# Fitting a nanobody to a helical face of a DUF2383 protein

How do we cover a greasy patch on a helical surface while also satisfying the charges around it? That is the problem posed by our target, a DUF2383 domain-containing protein, where leucine, methionine and phenylalanine sit among acidic, basic and polar side chains.

Here is the target: MILQMNNDETSKELSAIEKLLSYSLEEVSIFDKLAEDKTSGKFRSTFARYSFLREQHAMSIKFYLRSRGLCLKKVSEGLTKQNGHSWKELKAALERSDYDAIARITGQAADTTVTLYEDALKNALTTDASMYKMLSEHLQQIRKMNTYAS

And here is our starting nanobody: QVQLQESGGGLEQAGDSLRLSCAASGLTLSRYAMGWFRQAPGKEREFVAYISRDGSRTYYTNSVKGRFTISRDNAKNTVYLQMNSLKPEDTAVYYCARITVAFDFDLDSPAAYWGQGTQVTVSS

Backbone model:
Amino acid sequence: MILQMNNDETSKELSAIEKLLSYSLEEVSIFDKLAEDKTSGKFRSTFARYSFLREQHAMSIKFYLRSRGLCLKKVSEGLTKQNGHSWKELKAALERSDYDAIARITGQAADTTVTLYEDALKNALTTDASMYKMLSEHLQQIRKMNTYAS
Amino acid sequence: QVQLQESGGGLEQAGDSLRLSCAASGLTLSRYAMGWFRQAPGKEREFVAYISRDGSRTYYTNSVKGRFTISRDNAKNTVYLQMNSLKPEDTAVYYCARITVAFDFDLDSPAAYWGQGTQVTVSS
């Protein structure tokens, strides 16, 4: 059964996916840089694995949208200020080995990622079963990685 | 100094195969996802194929699925595009590029690095 969407429902779905994709690409950029940074110490491997997983998720979303004829023409890496997280604060915490701050900041980033997925899933549940399945698989993988990273 | 050099283009008949190479100097390709793009005369540059940093995931534009295969040899710092069952509509200049998180398939980003490309011409 093909659901018939009005412009308002389509706009909400695209907005949720756009926010998710934008944040995901920012995650990839930041954790890729941190994985190469010696001050990250024992976290370099974890950051590299997380960055790679999130890149795979982001590219899957981009190619799915492209297959639907939907194209996000521009994604800004400058979303750090807009997301309320301080990636600068995370780097400072790594430099001083403040493990409590590292855990708090990475936990906040993970919570943001989960929230953005849950918002996108809510919108996709009624409008796009294929997208719902894809995003559900991504979220499951994220939760599994967070379990092993602890 | 970063340089990407595409090679392997040429004049082919429809149905033929051709392998393109992209070699890099000043850039360690294993750190990046890589893509192939093409630009036919009078058209905008378009995405053709993507390969992840470790080669485990690939994506293709619909018109080349099943015919083209992107691959990489990180030890040789090289990315390839195997093009089978060539069609006249594959005629274009082919470019390789690294793909970053800021990369947009519409290619408005000034950070994208393009080489000179390699010409592929397919006659019927």

The structures are computed models, so every effect on binding is a prediction, not a measurement. Numbering runs sequentially along each chain and follows no antibody scheme. All swaps are in the binder, and we compare each variant with the best design so far, the parent.

At the start, the binder's CDR2 lies against target F52, Q56, M59 and F63, and forms salt bridges with target D32 and E55. CDR3 reaches target L25, V28, M59, K62 and F63.

## 1. R57L

We begin in CDR2 with R57L, which is predicted to be advantageous. The arginine rests against target Q56, whereas leucine only brushes target Q56, M59 and S60. Such light contacts don't explain the gain, but this variant becomes the parent.

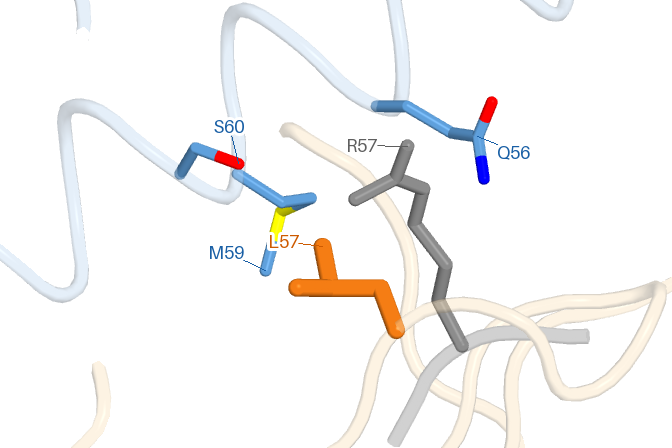
R57L beside target Q56, M59 and S60, with the old side chain gray, the new one orange and target residues blue. Each close-up shows one of several predicted models, with close polar atoms joined by dashes; the text goes by what most predictions agree on, which may be fewer bonds.

## 2. R31H, Y59F, A102W

Combining R31H, Y59F and A102W gives a variant that ranks worse. In CDR1, histidine gives up the salt bridge to target E36. F59 stays against target F63, and the CDR3 tryptophan reaches target L25, S76 and E77. The lost charge pair may outweigh the added packing, though we can't separate the swaps. We keep the parent.

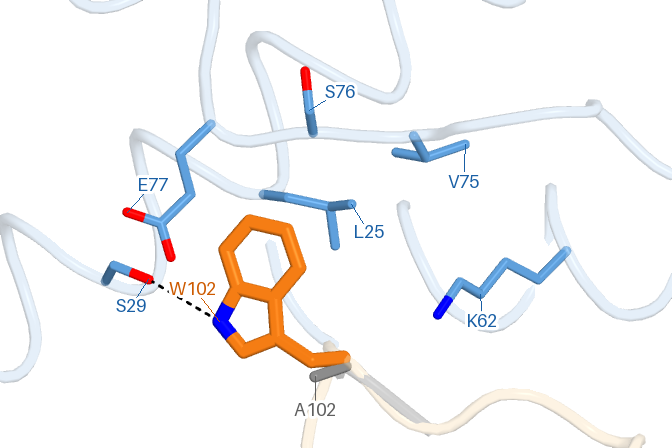
A102W with target L25, S76, E77 and nearby residues.

## 3. V101G, F105V

With V101G and F105V in CDR3, the nanobody is predicted to bind far more weakly, so neither stays. Glycine loses valine's contacts with target L25, V28, E55 and K62. The binder shifts, and residue 105 leaves target M59, F63 and R66 for L25 and K62. Binder F103 also loses its backbone hydrogen bond to target K62. Shrinking both side chains probably removes packing that seats the loop.

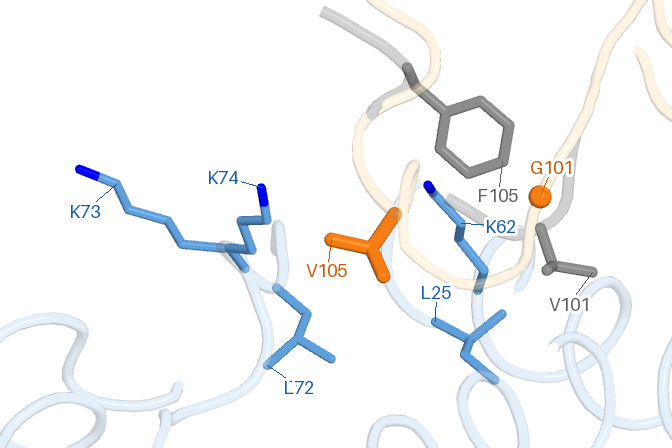
V101G and F105V near target L25 and K62, with the old binder superimposed on the new pose.

## 4. A33Q, A102Y, L107S

Together, A33Q, A102Y and L107S are predicted to tighten binding. Both alanines only graze the target. Now Q33 in CDR1 lies against target E55 and M59, and Y102 in CDR3 covers target L25. Residue 107 has no lasting contact either way. Longer reach plausibly helps, although no swap earns the credit alone. All three carry forward.

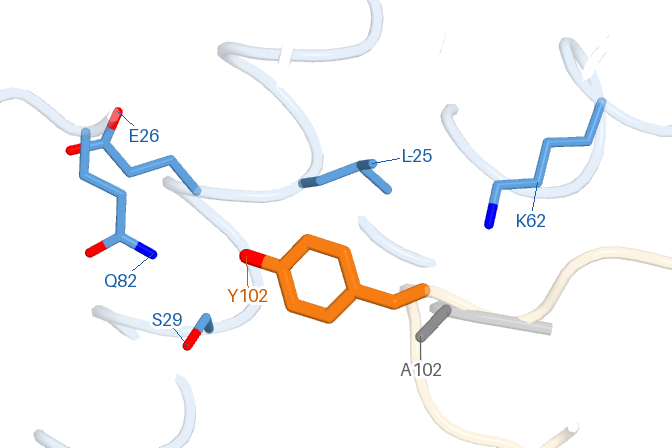
A102Y among target L25, E26, S29, K62 and Q82.

## 5. D106S

The single CDR3 swap D106S is predicted to be severely damaging. Aspartate forms a salt bridge with target R66 in this parent, and neutral serine cannot. That loss may matter, but the variant can't be placed reliably on the target, so we have no new contacts to read. D106 stays.

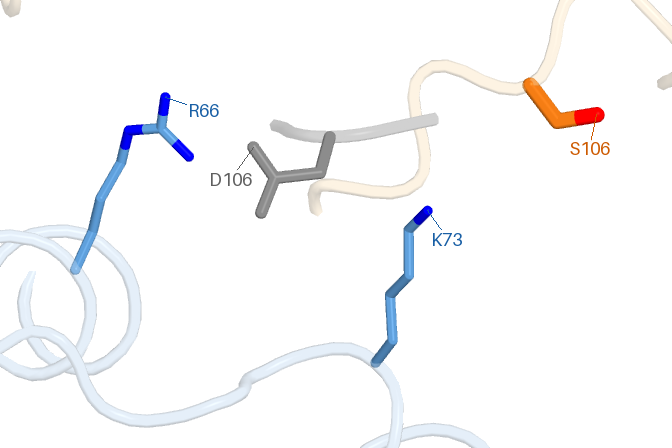
D106S near target R66 and K73, with the variant superimposed on the parent's pose.

## 6. S56N, Y102R, D104L

Now take S56N, Y102R and D104L: this variant ranks worse and is set aside. In CDR2, asparagine drops the hydrogen bond to target Q56. In CDR3, arginine only skims target L25, while L104 finds target A58, M59 and K62. The binder also moves, and V101 loses its backbone bond to target K62. The new hydrophobic contact apparently doesn't repay these losses.

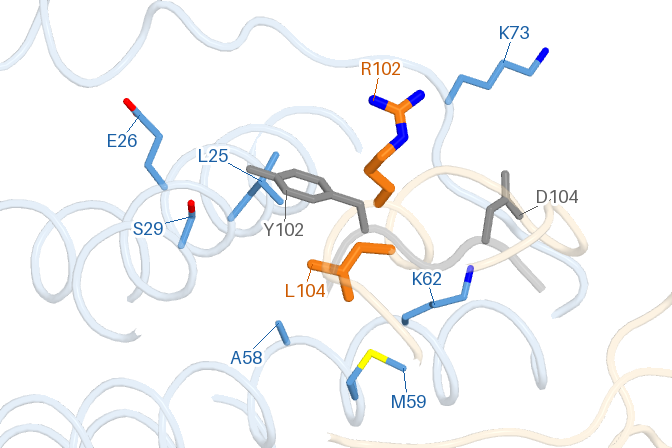
Y102R and D104L with target L25, A58, M59 and K62.

## 7. T100D, P110G

The CDR3 pair T100D and P110G is predicted to be advantageous. D100 just brushes target M59, and residue 110 holds no steady contact before or after. But look elsewhere: binder D54 gains a hydrogen bond to target Q56, V101 settles against target E55, and Y102 hydrogen-bonds to the backbone of target L25. That suggests an indirect effect, perhaps through loop shape. This is our new parent.

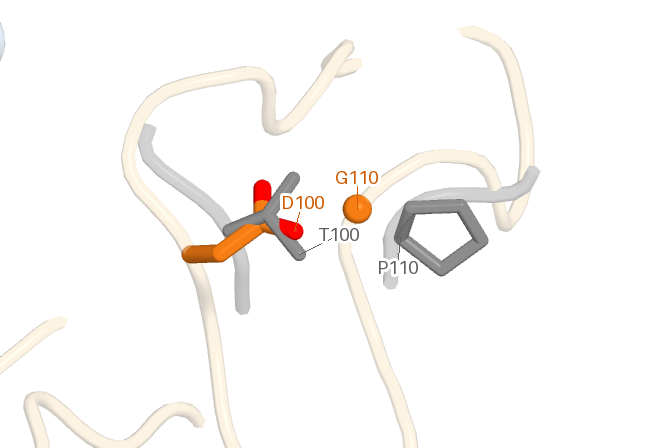
T100D and P110G, with no target residue near enough to draw.

## 8. Y59V

Back in CDR2, Y59V is predicted to weaken binding. Valine still touches target F63, but binder D54 loses its hydrogen bond to target Q56. A broad aromatic ring may support this loop better than a short, branched side chain does. We retain tyrosine.

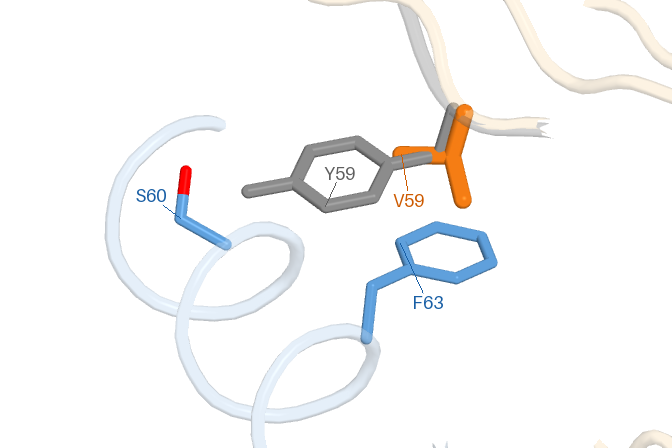
Y59V next to target S60 and F63.

## 9. Y59S, F103E, D106N

The variant carrying Y59S, F103E and D106N ranks far worse. Locally, little seems lost: S59 still meets target F63, E103 keeps the backbone bond to target K62, and N106 hydrogen-bonds to target R66, where this parent's aspartate has no steady partner. Farther off, binder R31 loses its salt bridge to target E36, and V101 leaves target V28. The contacts single out no culprit, and the parent stands.

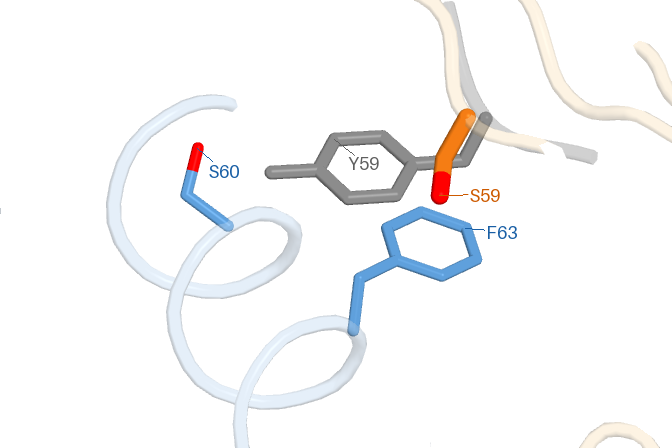
Y59S next to target S60 and F63.

## 10. Q33R, F105Y

Pairing Q33R in CDR1 with F105Y in CDR3 is predicted to be highly damaging. In the parent, Q33 lies against target E55, and F105 against target F63 and R66. The variant has no trustworthy pose, so we can only speculate that the longer arginine or the added hydroxyl fits poorly. Neither is kept.

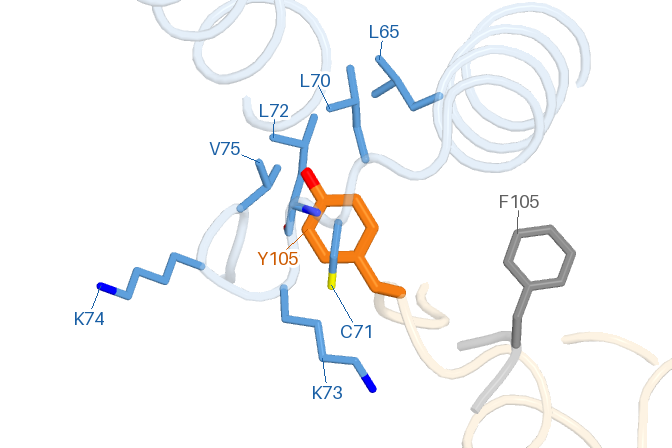
F105Y near target L65 and L70 through V75, with the variant superimposed on the parent's pose.

## 11. D54Y, L57D

With D54Y and L57D in CDR2, predicted binding is much weaker. Tyrosine stays against target F52 but forfeits the hydrogen bond to target Q56. D57 makes its own bond to that glutamine, while binder Y102 loses its bond to the backbone of target L25. Simply giving the glutamine another partner seems insufficient, and we keep the parent.

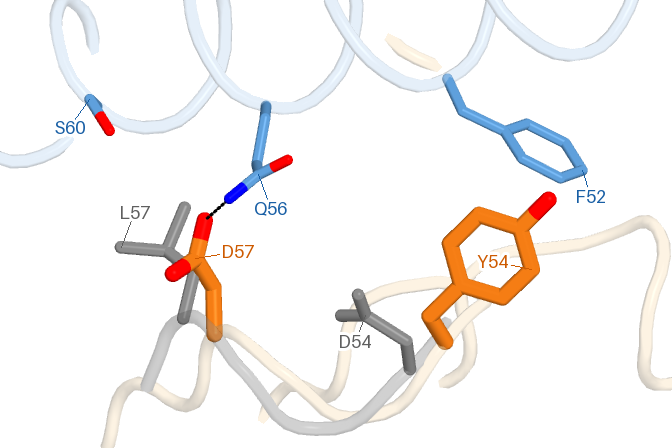
D54Y and L57D around target F52, Q56 and S60.

## 12. S56P

S56P, also in CDR2, ranks worse. Proline has no hydroxyl to hydrogen-bond with target Q56 and only grazes it, and binder Y102 loses its bond to target L25. The earlier variant with asparagine here also lacks the bond to target Q56, so serine's hydroxyl looks useful. It stays.

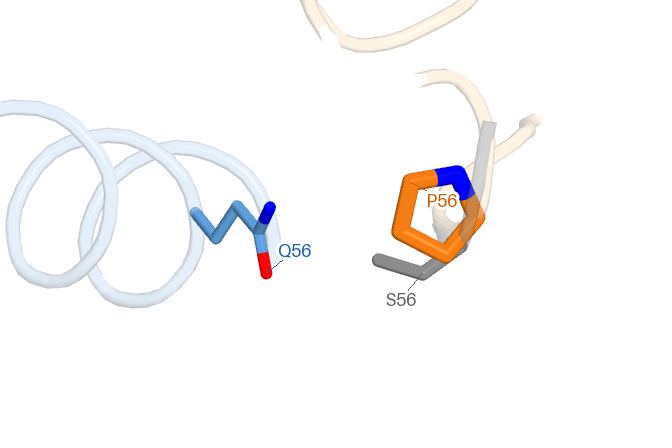
S56P beside target Q56.

## 13. Q33A

Q33A restores the original CDR1 residue and is predicted to be tolerated, ranking about level with the parent. Contact with target E55 thins and binder D54 loses its bond to target Q56, while binder Y59 picks up target R66. Glutamine therefore seems dispensable in this background, though with no gain the parent is unchanged.

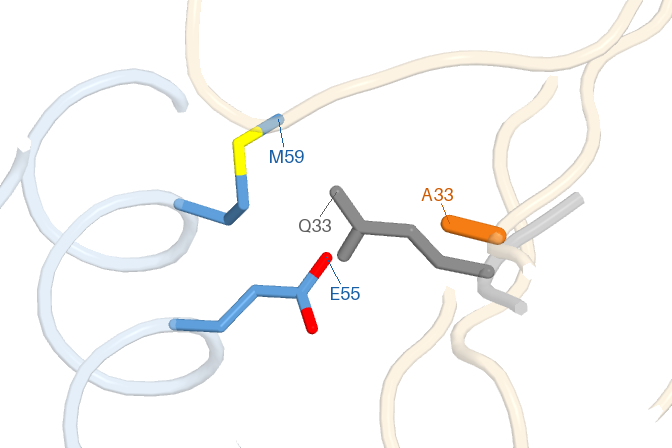
Q33A with target E55 and M59.

## 14. I99V

Trimming CDR3 with I99V leaves the ranking essentially unchanged. Isoleucine only skims target M59, and valine makes no lasting contact, so the extra carbon probably contributes little. The parent keeps I99.

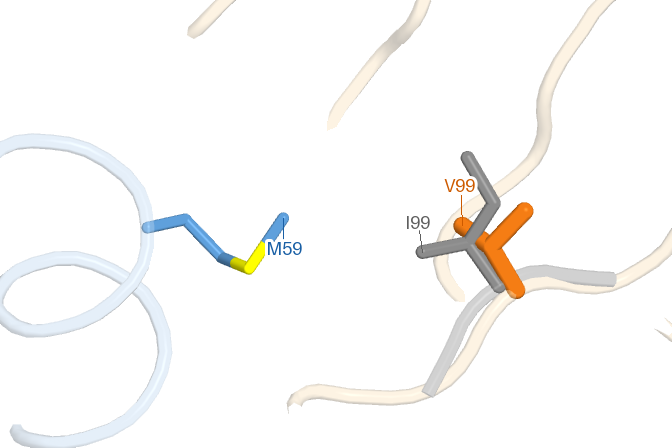
I99V near target M59.

## 15. R53W, Y59L

The CDR2 swaps R53W and Y59L are predicted to be strongly damaging. Tryptophan lies against target F52 and Q56 but cannot replace arginine's salt bridges to target D32 and E55. L59 still meets target F63. The binder shifts and gains some contacts, but R31 parts from target E36, and D54 and S56 lose their bonds to target Q56. Lost charge pairing is a likely cause, although the leucine may contribute. We keep neither.

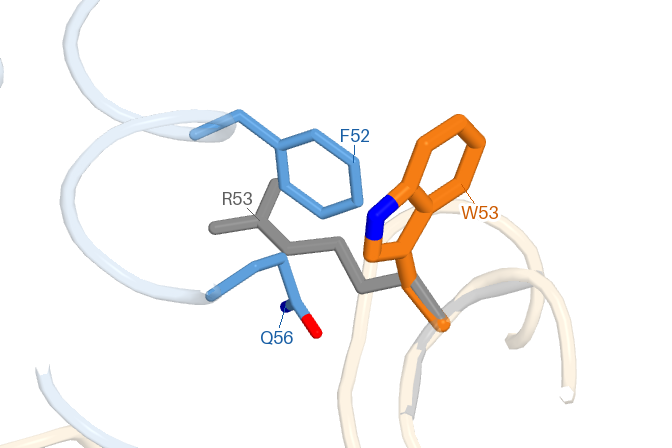
R53W by target F52 and Q56, with the old binder superimposed on the new pose.

## What this target wants

The best design is variant 7, which carries A33Q, R57L, T100D, A102Y, L107S and P110G. It ranks far better than the start, and its interface is modeled with confidence.

Here is its sequence: QVQLQESGGGLEQAGDSLRLSCAASGLTLSRYQMGWFRQAPGKEREFVAYISRDGSLTYYTNSVKGRFTISRDNAKNTVYLQMNSLKPEDTAVYYCARIDVYFDFDSDSGAAYWGQGTQVTVSS

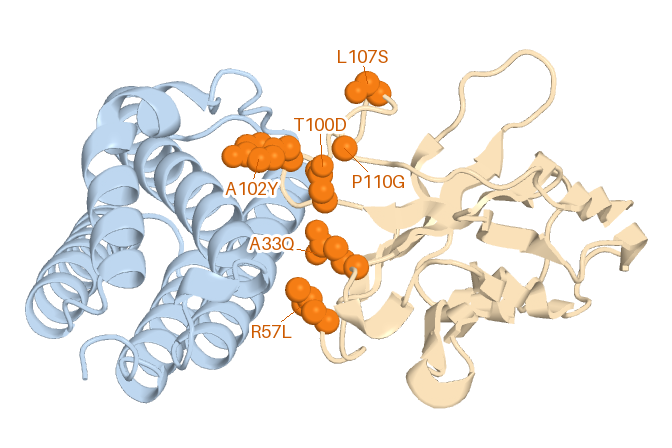
The final complex, with the target pale blue, the binder pale orange and side chains that differ from the start as orange spheres.

The predictions favor hydrophobic cover in two places: binder Y50, Y59 and F105 around target F63, and binder V101 and Y102 over target L25. The backbone at binder 101 and 103 hydrogen-bonds to target K62. For the polar surface, they favor arginines at binder 31 and 53, facing target E36, D32 and E55, and small hydrogen-bonding side chains at binder 54 and 56, facing target Q56.

Single swaps give the clearest predicted preferences in the binder: leucine over arginine at 57, tyrosine over valine at 59, serine over proline at 56, and aspartate over serine at 106, even though that aspartate's salt bridge doesn't persist. D100 and G110 are favored as a pair despite little direct contact, while alanine at 33 and valine at 99 are tolerated.

The warnings from combined swaps are less certain, but the predictions argue against replacing those two arginines, shrinking V101 and F105 together, or adding bulk at the expense of existing polar contacts.